Designing a nanobody against a Lactobacillaceae nucleotide pyrophosphohydrolase

The target was a (deoxy)nucleoside triphosphate pyrophosphohydrolase from Lactobacillaceae, or possibly one domain of it. The modelled binding site spanned an exposed strand, the neighboring loops and some short helical stretches. The binder was a nanobody (VHH) of 115 residues.

Target sequence: MKDIYVVGAAIIKDGKILCTKRSENRILGTLWEFPGGKVESSETPQDAIKREIKEELGASILVGKQVADTEKYEYSFGIVHLTVFYAQFAEESYGHVAHSDMRWMMQSSLYDLTWAPADLPAVEEIKSSDLSKLSFI

Starting nanobody: QVQLQESGGGLVQPGGSLRLSCAASGSDFSDMIFGWYRQPPGKQREWVATIDVGGKTNYADSVKGRFAISRDNAKNTVYLQMNDLKPEDTAVYYCNAVTEDESSWGQGTQVTVSS

This is the structural model for those sequences.
């Protein structure tokens, strides 16, 4: 069974979390997740998430603590090891990201979205967290 | 497309137990990840539990230690064993299946916990 290491960023702005919907023609299409991607060889997870957000959104982020423990989920196509970090945009100009595949969600509304299974433990942790007490570097 | 049918709901007293079943058809059961969700009266749907292809389980904090999700690949059925039930567990419970290509939901089964 193939191991797939993935990082995601729970990007926080004004008490909301940026969520992204996978394209309908990709694996797990139409399910929601945190923006991110695969960890490449010789990258730390923190370097991977910064690179992925730059590639995907054209934005730099400050990375906070990890959301919950790294979770592994066995899918038919492999074992996904998802690590999610709290994050915020390094500059306020990025905070107006608006794409049809993305939504800024209140904590209380996170389960209005249908999440990829591997993301669920992180969503549960974020739902119950005090976002005002996070710090970013 | 995967079709899901929940059963086993009902009325139960606080502290009691109930076992929900979710029968799946239409696709290869062993390739699916299953979840249970619930919608309490007047509230948004919330996640309860997930079981992956390898049988690894995860639970929402509110049900840890009281609920157990399991799967029987030979019977194409997913279960939710609910113990030490509380009034706040009152909800419609939905089974969910996820494969690499699709996500499907059952019609739901009502669980009512009342003193």
């Amino acid at each position: 069974m193939k191991d797939i290491y993935v990082v995601g960023a729970a990007i926080i702005k004004d008490g909301k979390i940026l969520c992204t919907k996978r394209s309908e023609n990709r694996i797990l299409g139409t399910l929601w997740e945190f923006p991110g991607g695969k960890v490449e060889s010789s990258e730390t997870p923190q370097d991977a998430i910064k690179r992925e957000i730059k590639e995907e959104l054209g934005a730099s982020i400050l990375v906070g603590k990890q959301v919950a423990d790294t979770e592994k989920y066995e899918y038919s196509f492999g074992i996904v090891h998802l690590t999610v970090f709290y994050a915020q945009f390094a500059e306020e100009s990025y905070g107006h990201v608006a794409h049809s595949d993305m939504r800024w969600m209140m904590q209380s509304s996170l389960y209005d979205l249908t999440w990829a299974p591997a993301d669920l433990p992180a969503v549960e942790e974020i739902k119950s967290s005090d976002l005002s007490k996070l710090s970013f570097i | 497309q995967v079709q899901l049918q929940e059963s086993g709901g009902g009325l139960v007293q606080p502290g009691g137990s109930l076992r929900l079943s979710c029968a799946a058809s239409g696709s290869d059961f062993s390739d699916m990840i299953f979840g249970w969700y619930r919608q309490p009266p007047g509230k948004q749907r919330e996640w309860v539990a997930t079981i992956d292809v390898g049988g690894k389980t995860n639970y929402a904090d509110s049900v840890k230690g009281r609920f157990a999700i399991s799967r029987d690949n030979a019977k194409n059925t997913v279960y939710l064993q609910m113990n030490d039930l509380k009034p706040e567990d009152t909800a419609v419970y939905y089974c969910n299946a996820v494969t690499e290509d699709e996500s499907s939901w059952g019609q739901g089964t009502q669980v009512t916990v009342s003193s």

Every structure and every effect on binding described here came from computation, with no experiment behind it. Positions are counted straight along each chain, so the nanobody numbers don't follow an antibody numbering scheme.

In the starting model, the nanobody's CDR2 lay along the target strand running from E71 to Y75. CDR1 touched target Y75, S76 and P117, while CDR3 reached L28, F77 and P117. The framework took part too, with binder W47 resting against target Y111, L120 and E124. Each candidate was built on the current lead, meaning the best design up to that point, and compared with it.

Candidate 1. Swapping I to V at position 33, in CDR1, gave an improvement in predicted binding. The isoleucine had sat against target Y75 and P117. Valine kept those contacts and also met Y73, despite being one carbon smaller. Both side chains are branched and hydrophobic, which suits a surface of tyrosine and proline rings, so my guess is that the shorter one let the surfaces settle together more closely. This became the current lead, and V33 was carried forward.

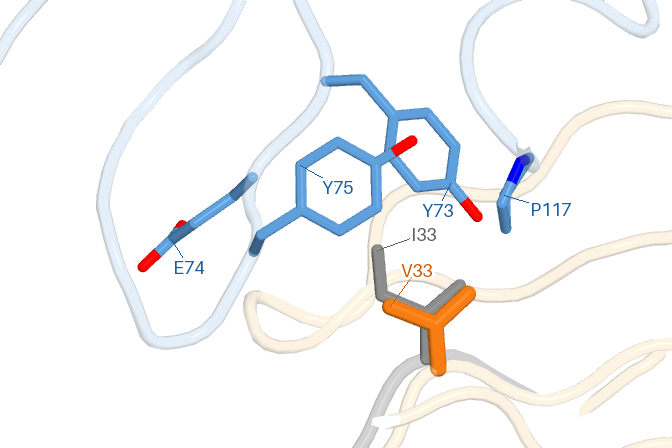
The I to V swap at position 33 beside target Y73, Y75 and P117, with the old side chain in gray, the new one in orange and target residues in blue. The close-ups each come from a single predicted structure, whose polar contacts are dashed; only those that persist from model to model count as bonds in the text.

Candidate 2. Next came T to I at position 99, in CDR3. It badly hurt predicted binding. The threonine had only grazed target L28, and isoleucine found no consistent partner on the target. So little contact changed that the interface doesn't explain a drop this large. Possibly the larger side chain, or the missing hydroxyl, altered how the loop sat. The current lead stayed.

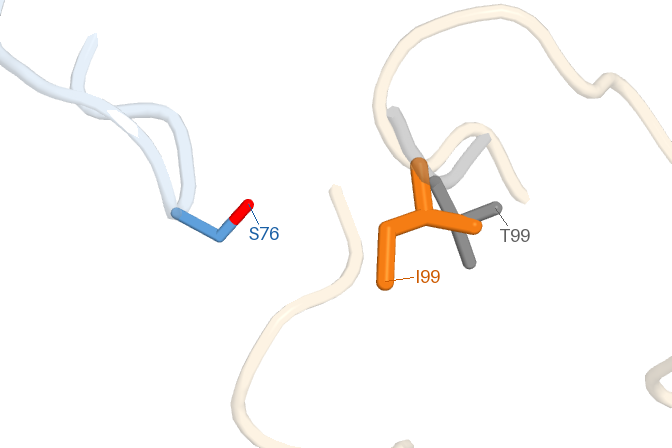
The T to I swap at position 99, shown with target S76.

Candidate 3. This one paired V to T at position 53, in CDR2, with S to F at position 103, in CDR3, and it appeared to compromise modelled binding severely. Binder V53 had made a backbone-to-backbone hydrogen bond with target E74 and leaned against E74 and Y75. Threonine kept that bond and the Y75 contact, and added a hydrogen bond to the E74 backbone. At 103, phenylalanine pressed against target L31 and T114, which serine had only brushed. Meanwhile, binder E100 lost its backbone hydrogen bond with target L28. That loss looked suspicious, but this candidate alone couldn't pin the blame on either swap. Neither was kept.

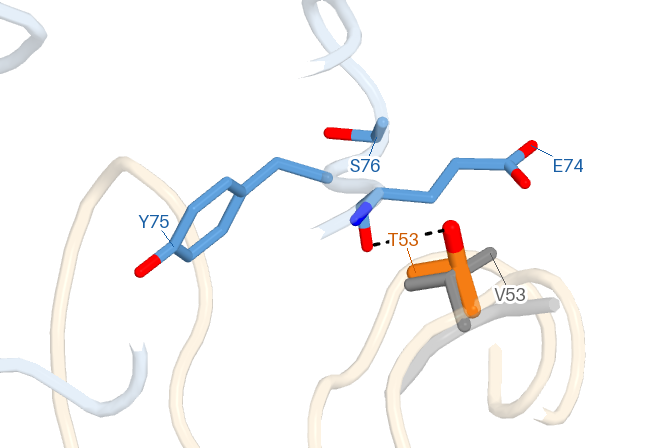
The V to T swap at position 53, shown with target E74, Y75 and S76.

Candidate 4. In the variant with G to W at position 54, in CDR2, the binder's predicted hold on the target was far weaker. Glycine had been in faint contact with target E74. With tryptophan there, the complex couldn't be modelled reliably, so there were no new contacts worth interpreting. Glycine takes up almost no room and allows backbone angles that other residues resist, and either property could have mattered so close to the target strand. The swap was dropped.

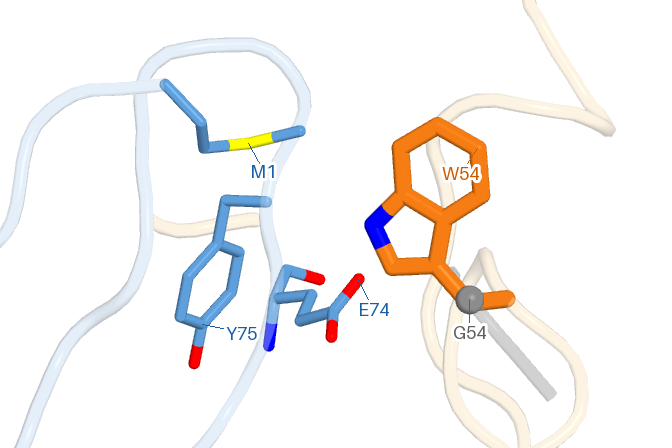
The G to W swap at position 54, shown with target M1, E74 and Y75.

Candidate 5. Putting in E to Q at position 100, in CDR3, produced no real shift in predicted binding. Like glutamate, glutamine lay against target F77 and kept the backbone hydrogen bond with L28. Elsewhere, binder R45 and T50 gained hydrogen bonds to target T114 and Y73 respectively, while binder N58 lost one to E71. Glutamine is roughly glutamate's shape without the charge, which suggested that the charge contributed little here. The current lead kept E100.

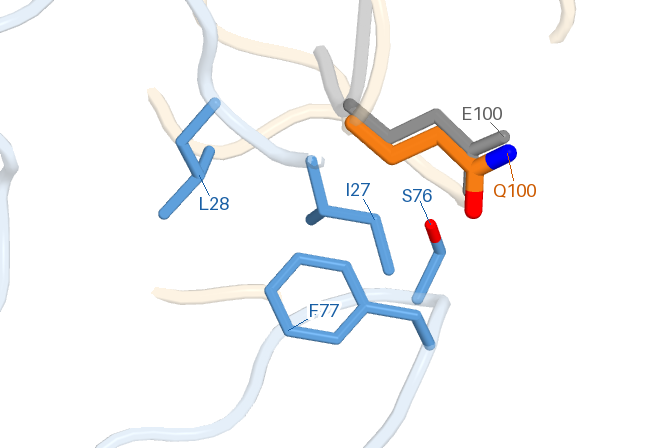
The E to Q swap at position 100, shown with target I27, L28, S76 and F77.

Candidate 6. Then there was E to Y at position 100. It did heavy damage to computed binding. Tyrosine made the same contacts as glutamate, against target F77 and through the backbone to L28, so the contacts don't account for the result. An aromatic ring next to a phenylalanine can be a good match, but this one may have been too bulky or rigid for a spot that had accepted glutamine. The current lead was unchanged.

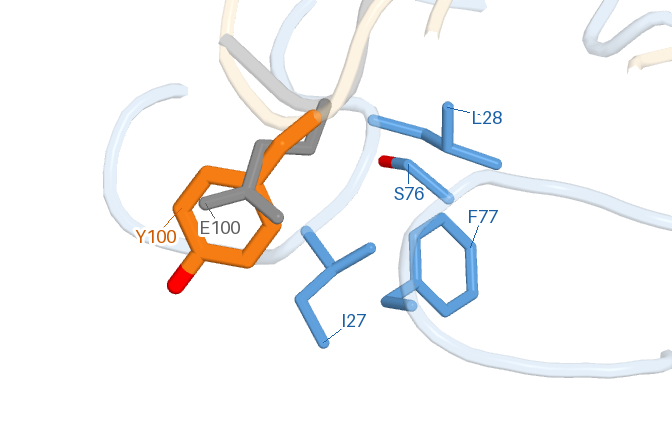
The E to Y swap at position 100, shown with target I27, L28, S76 and F77.

Candidate 7. Going by the prediction, T to F at position 99 appeared to weaken binding sharply. Threonine's light touch on target L28 gave way to an equally light touch on S76, so the ring found no real surface to bury itself against. The contacts again said little about the size of the drop. Together with the isoleucine result, it suggested that this part of CDR3 disliked larger hydrophobic side chains. The swap was discarded.

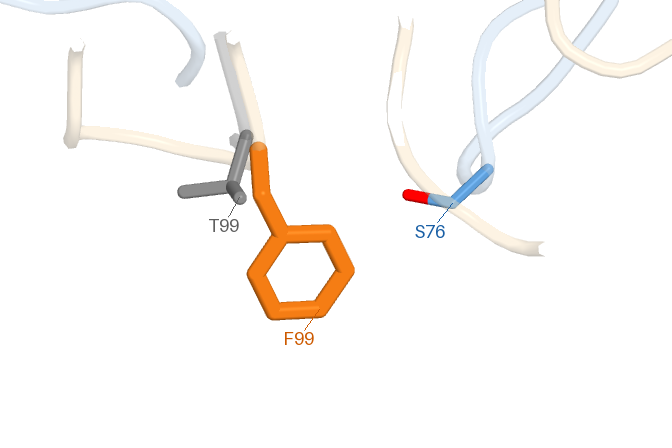
The T to F swap at position 99, shown with target S76.

Candidate 8. With N to H at position 58, in CDR2, the binder's predicted grip was stronger. In the current lead, asparagine had hydrogen-bonded to target E71 and touched P121. Histidine hydrogen-bonded to both E71 and Y73 and lay against them, and binder T50 also came into contact with Y73. There were losses: binder K56 gave up its salt bridge with target E71 and its bond to the K72 backbone, and binder D61 lost a backbone bond to target E124. Histidine's flat ring can both donate and accept hydrogen bonds, which plausibly suited an acid sitting near a tyrosine well enough to outweigh them. This became the current lead, carrying V33 and H58.

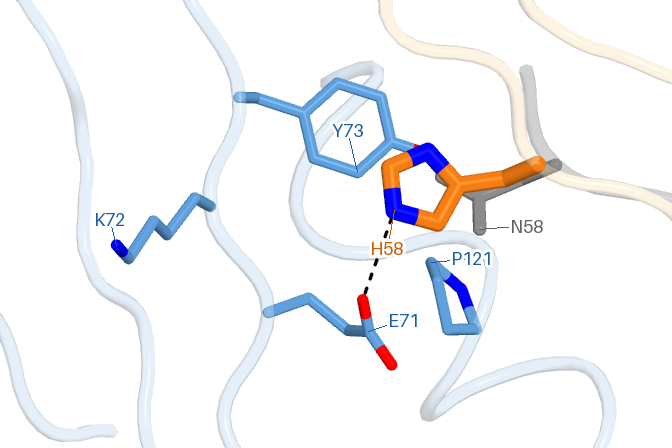
The N to H swap at position 58, shown with target E71, K72, Y73 and P121.

Candidate 9. Combining H to K at position 58 with S to F at position 103 brought a steep decline in predicted binding. Lysine formed a salt bridge with target E71 and still touched Y73, but lacked histidine's hydrogen bond to that tyrosine. Phenylalanine went beyond serine's slight contacts to sit against target I27, L31 and T114. Once more, the backbone bond between binder E100 and target L28 disappeared. Because the swaps came together, lysine's own effect remained unknown. Neither went forward.

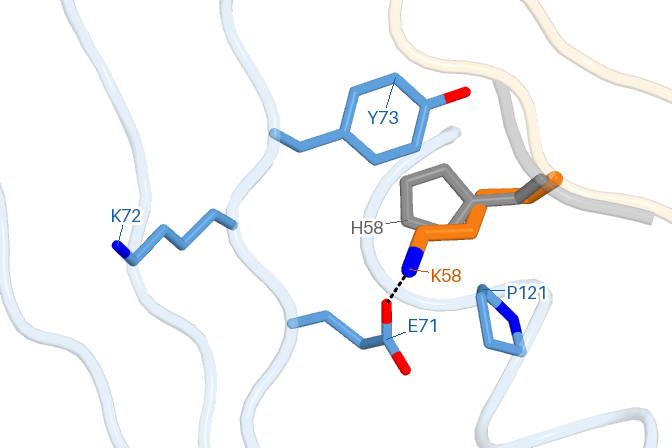
The H to K swap at position 58, shown with target E71, K72, Y73 and P121.

Candidate 10. Now take S to F at position 103 by itself. It hurt predicted binding a great deal. The ring made fuller contact with target L31 and T114 than serine had, but binder V98 lost its own contact with L31, and the E100 backbone again let go of target L28. Elsewhere, binder H58 reached target P121, and binder D61 regained its backbone bond to E124, though that put like charges close together. The likely reading is that phenylalanine gained contact by nudging the rest of CDR3 out of place. This swap could have been enough to sink candidates 3 and 9, which lost the same L28 bond. The current lead kept S103.

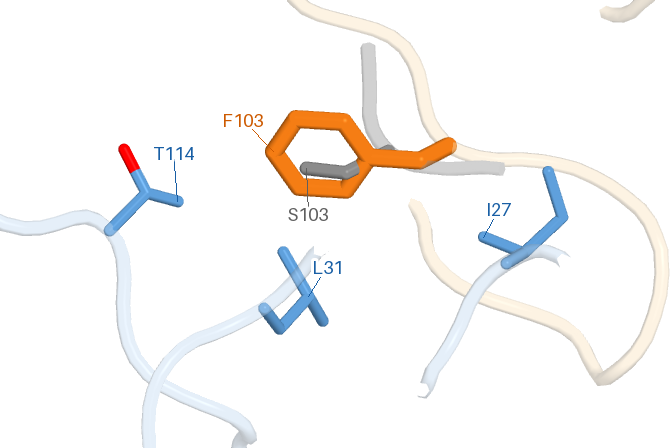
The S to F swap at position 103, shown with target I27, L31 and T114.

Candidate 11. In the calculation, V to T at position 53 on its own appeared to be about neutral. Threonine preserved valine's backbone bond with target E74 and its contacts with E74 and Y75, while adding a hydrogen bond to the E74 backbone. The two side chains have nearly the same shape, and the new bond may only have repaid the cost of taking a hydroxyl out of water. This pointed further toward F103 as the trouble in candidate 3. V53 stayed.

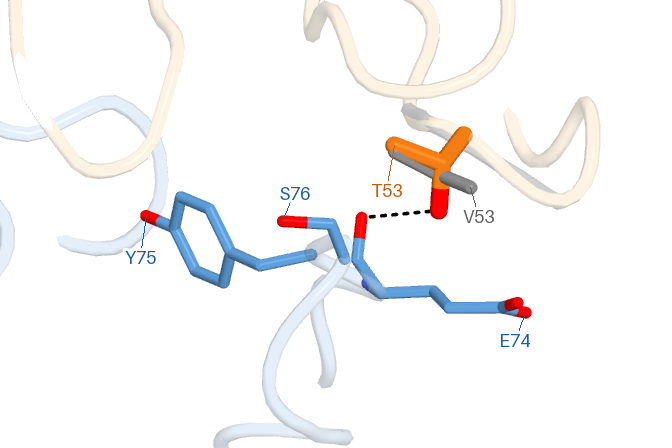
The V to T swap at position 53, shown with target E74, Y75 and S76.

Candidate 12. In the variant with T to G at position 99 and D to Y at position 101, both in CDR3, the modelled hold on the target was firmer. Glycine grazed target L28 much as threonine had. Aspartate at 101 had lacked any stable partner, whereas tyrosine settled against target R26 and I27. Binder A60 also picked up contact with target E124. A tyrosine ring is well suited to lying along arginine and isoleucine side chains, and glycine may have given the loop the freedom to place it. Neither swap was tried alone, so the credit belongs to the pair. Both joined V33 and H58 in the current lead.

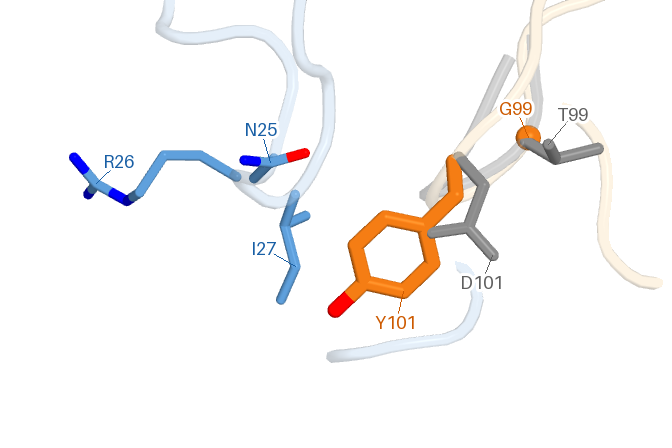
The T to G swap at position 99 and D to Y swap at position 101, shown with target N25, R26 and I27.

Candidate 13. Introducing E to G at position 100 left predicted binding about where it was. In the current lead, glutamate had touched target I27 and F77 and hydrogen-bonded to S76. Glycine gave all that up and retained only the backbone bond with L28. Binder Q44 also lost its interactions with target S108, S109 and D112. That so much could go with so little effect suggested that the backbone mattered more than the side chain at 100, although tyrosine had shown that the side chain could still do harm. E100 remained.

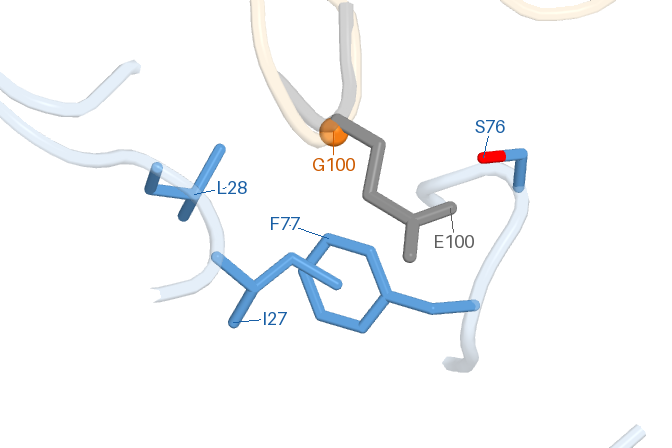
The E to G swap at position 100, shown with target I27, L28, S76 and F77.

Candidate 14. Consider D to E at position 52, in CDR2. It was very damaging to predicted binding. Aspartate had rested against target E74 and hydrogen-bonded to its backbone, even though their negative charges were close. The glutamate variant yielded no trustworthy model of the complex. Since the charge was the same, the extra carbon presumably either spoiled the hydrogen bond geometry or brought the acids closer still. The current lead kept D52.

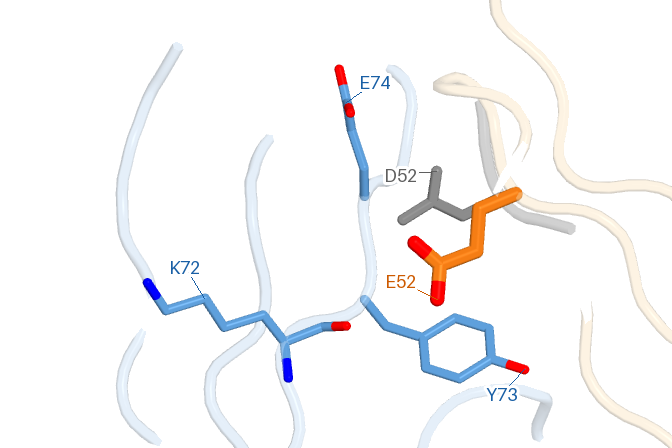
The D to E swap at position 52, shown with target K72, Y73 and E74.

Candidate 15. According to the model, G to L at position 54 appeared to cut binding substantially. Leucine made real contact with target E74, which glycine had only skimmed, but a greasy side chain is a poor partner for a carboxylate. With tryptophan having fared badly too, the simplest inference was that this spot needed glycine's small size or backbone freedom. The swap was not kept.

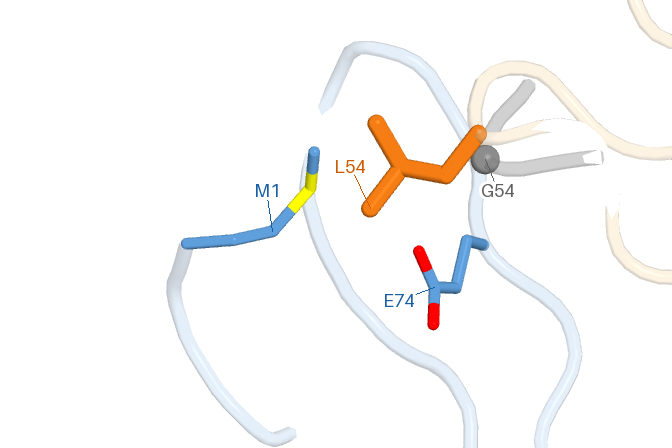
The G to L swap at position 54, shown with target M1 and E74.

Candidate 16. With V to P at position 53, the binder's predicted hold was much weaker. Valine's backbone bond with target E74 and its contact with Y75 vanished, leaving proline only brushing E74 and S76. Binder T50 traded its close contact with target Y73 for a hydrogen bond, binder E46 reached Y111, and binder Q44 lost its bond to D112. Proline has no backbone NH to donate and restricts the chain's shape, so it probably broke the pairing with the target strand that valine and threonine both supported. The current lead stood.

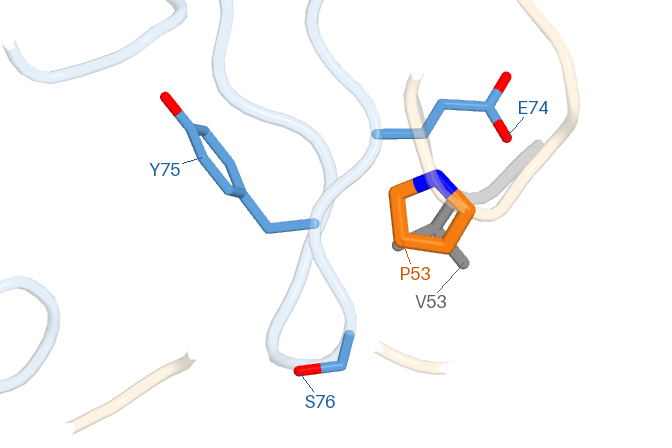
The V to P swap at position 53, shown with target E74 and S76.

The best design overall was candidate 12, which carried I to V at position 33, N to H at position 58, T to G at position 99 and D to Y at position 101. Its predicted binding was far better than the starting nanobody's, and its interface was modelled with confidence.

Final nanobody: QVQLQESGGGLVQPGGSLRLSCAASGSDFSDMVFGWYRQPPGKQREWVATIDVGGKTHYADSVKGRFAISRDNAKNTVYLQMNDLKPEDTAVYYCNAVGEYESSWGQGTQVTVSS

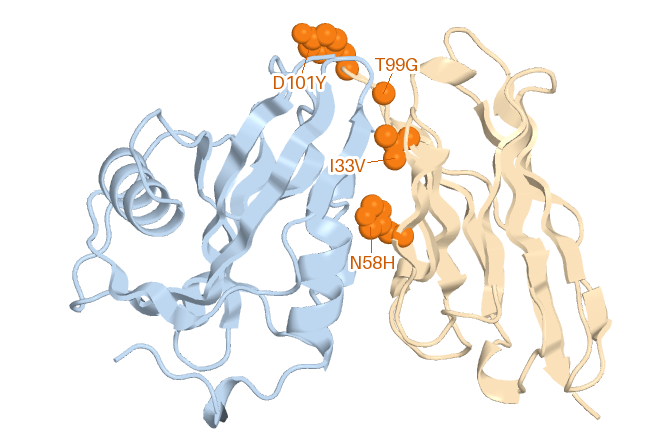
The whole final complex, with the target in pale blue, the binder in pale orange and the side chains that differ from the start as orange spheres.

So what does this target want? The predictions favor a CDR2 that fits closely along the target strand from E71 to Y75. That means the short aspartate at binder position 52, valine or threonine at 53 with its backbone bonded to target E74, glycine at 54, and histidine at 58 to engage target E71 and Y73. Nearby, they favor the compact valine at binder position 33, against target Y75 and P117.

In CDR3, they favor keeping the backbone of binder position 100 bonded to target L28, with glutamate, glutamine or glycine all tolerated there. Glycine at 99 together with tyrosine at 101 adds contact with target R26 and I27, and the small serine suits 103. The framework also carried part of the final modelled interface, notably binder W47 against target Y111, L120, P121 and E124, and binder Q44 and R45 bonding along target S108 to D112, though none of these positions was varied.

The predictions argue against a longer acid at binder position 52, proline at 53, large hydrophobic side chains at 54 or 99, tyrosine at 100 and phenylalanine at 103. Above all, they favor adding contact only where it leaves the backbone hydrogen bonds to target E74 and L28 intact.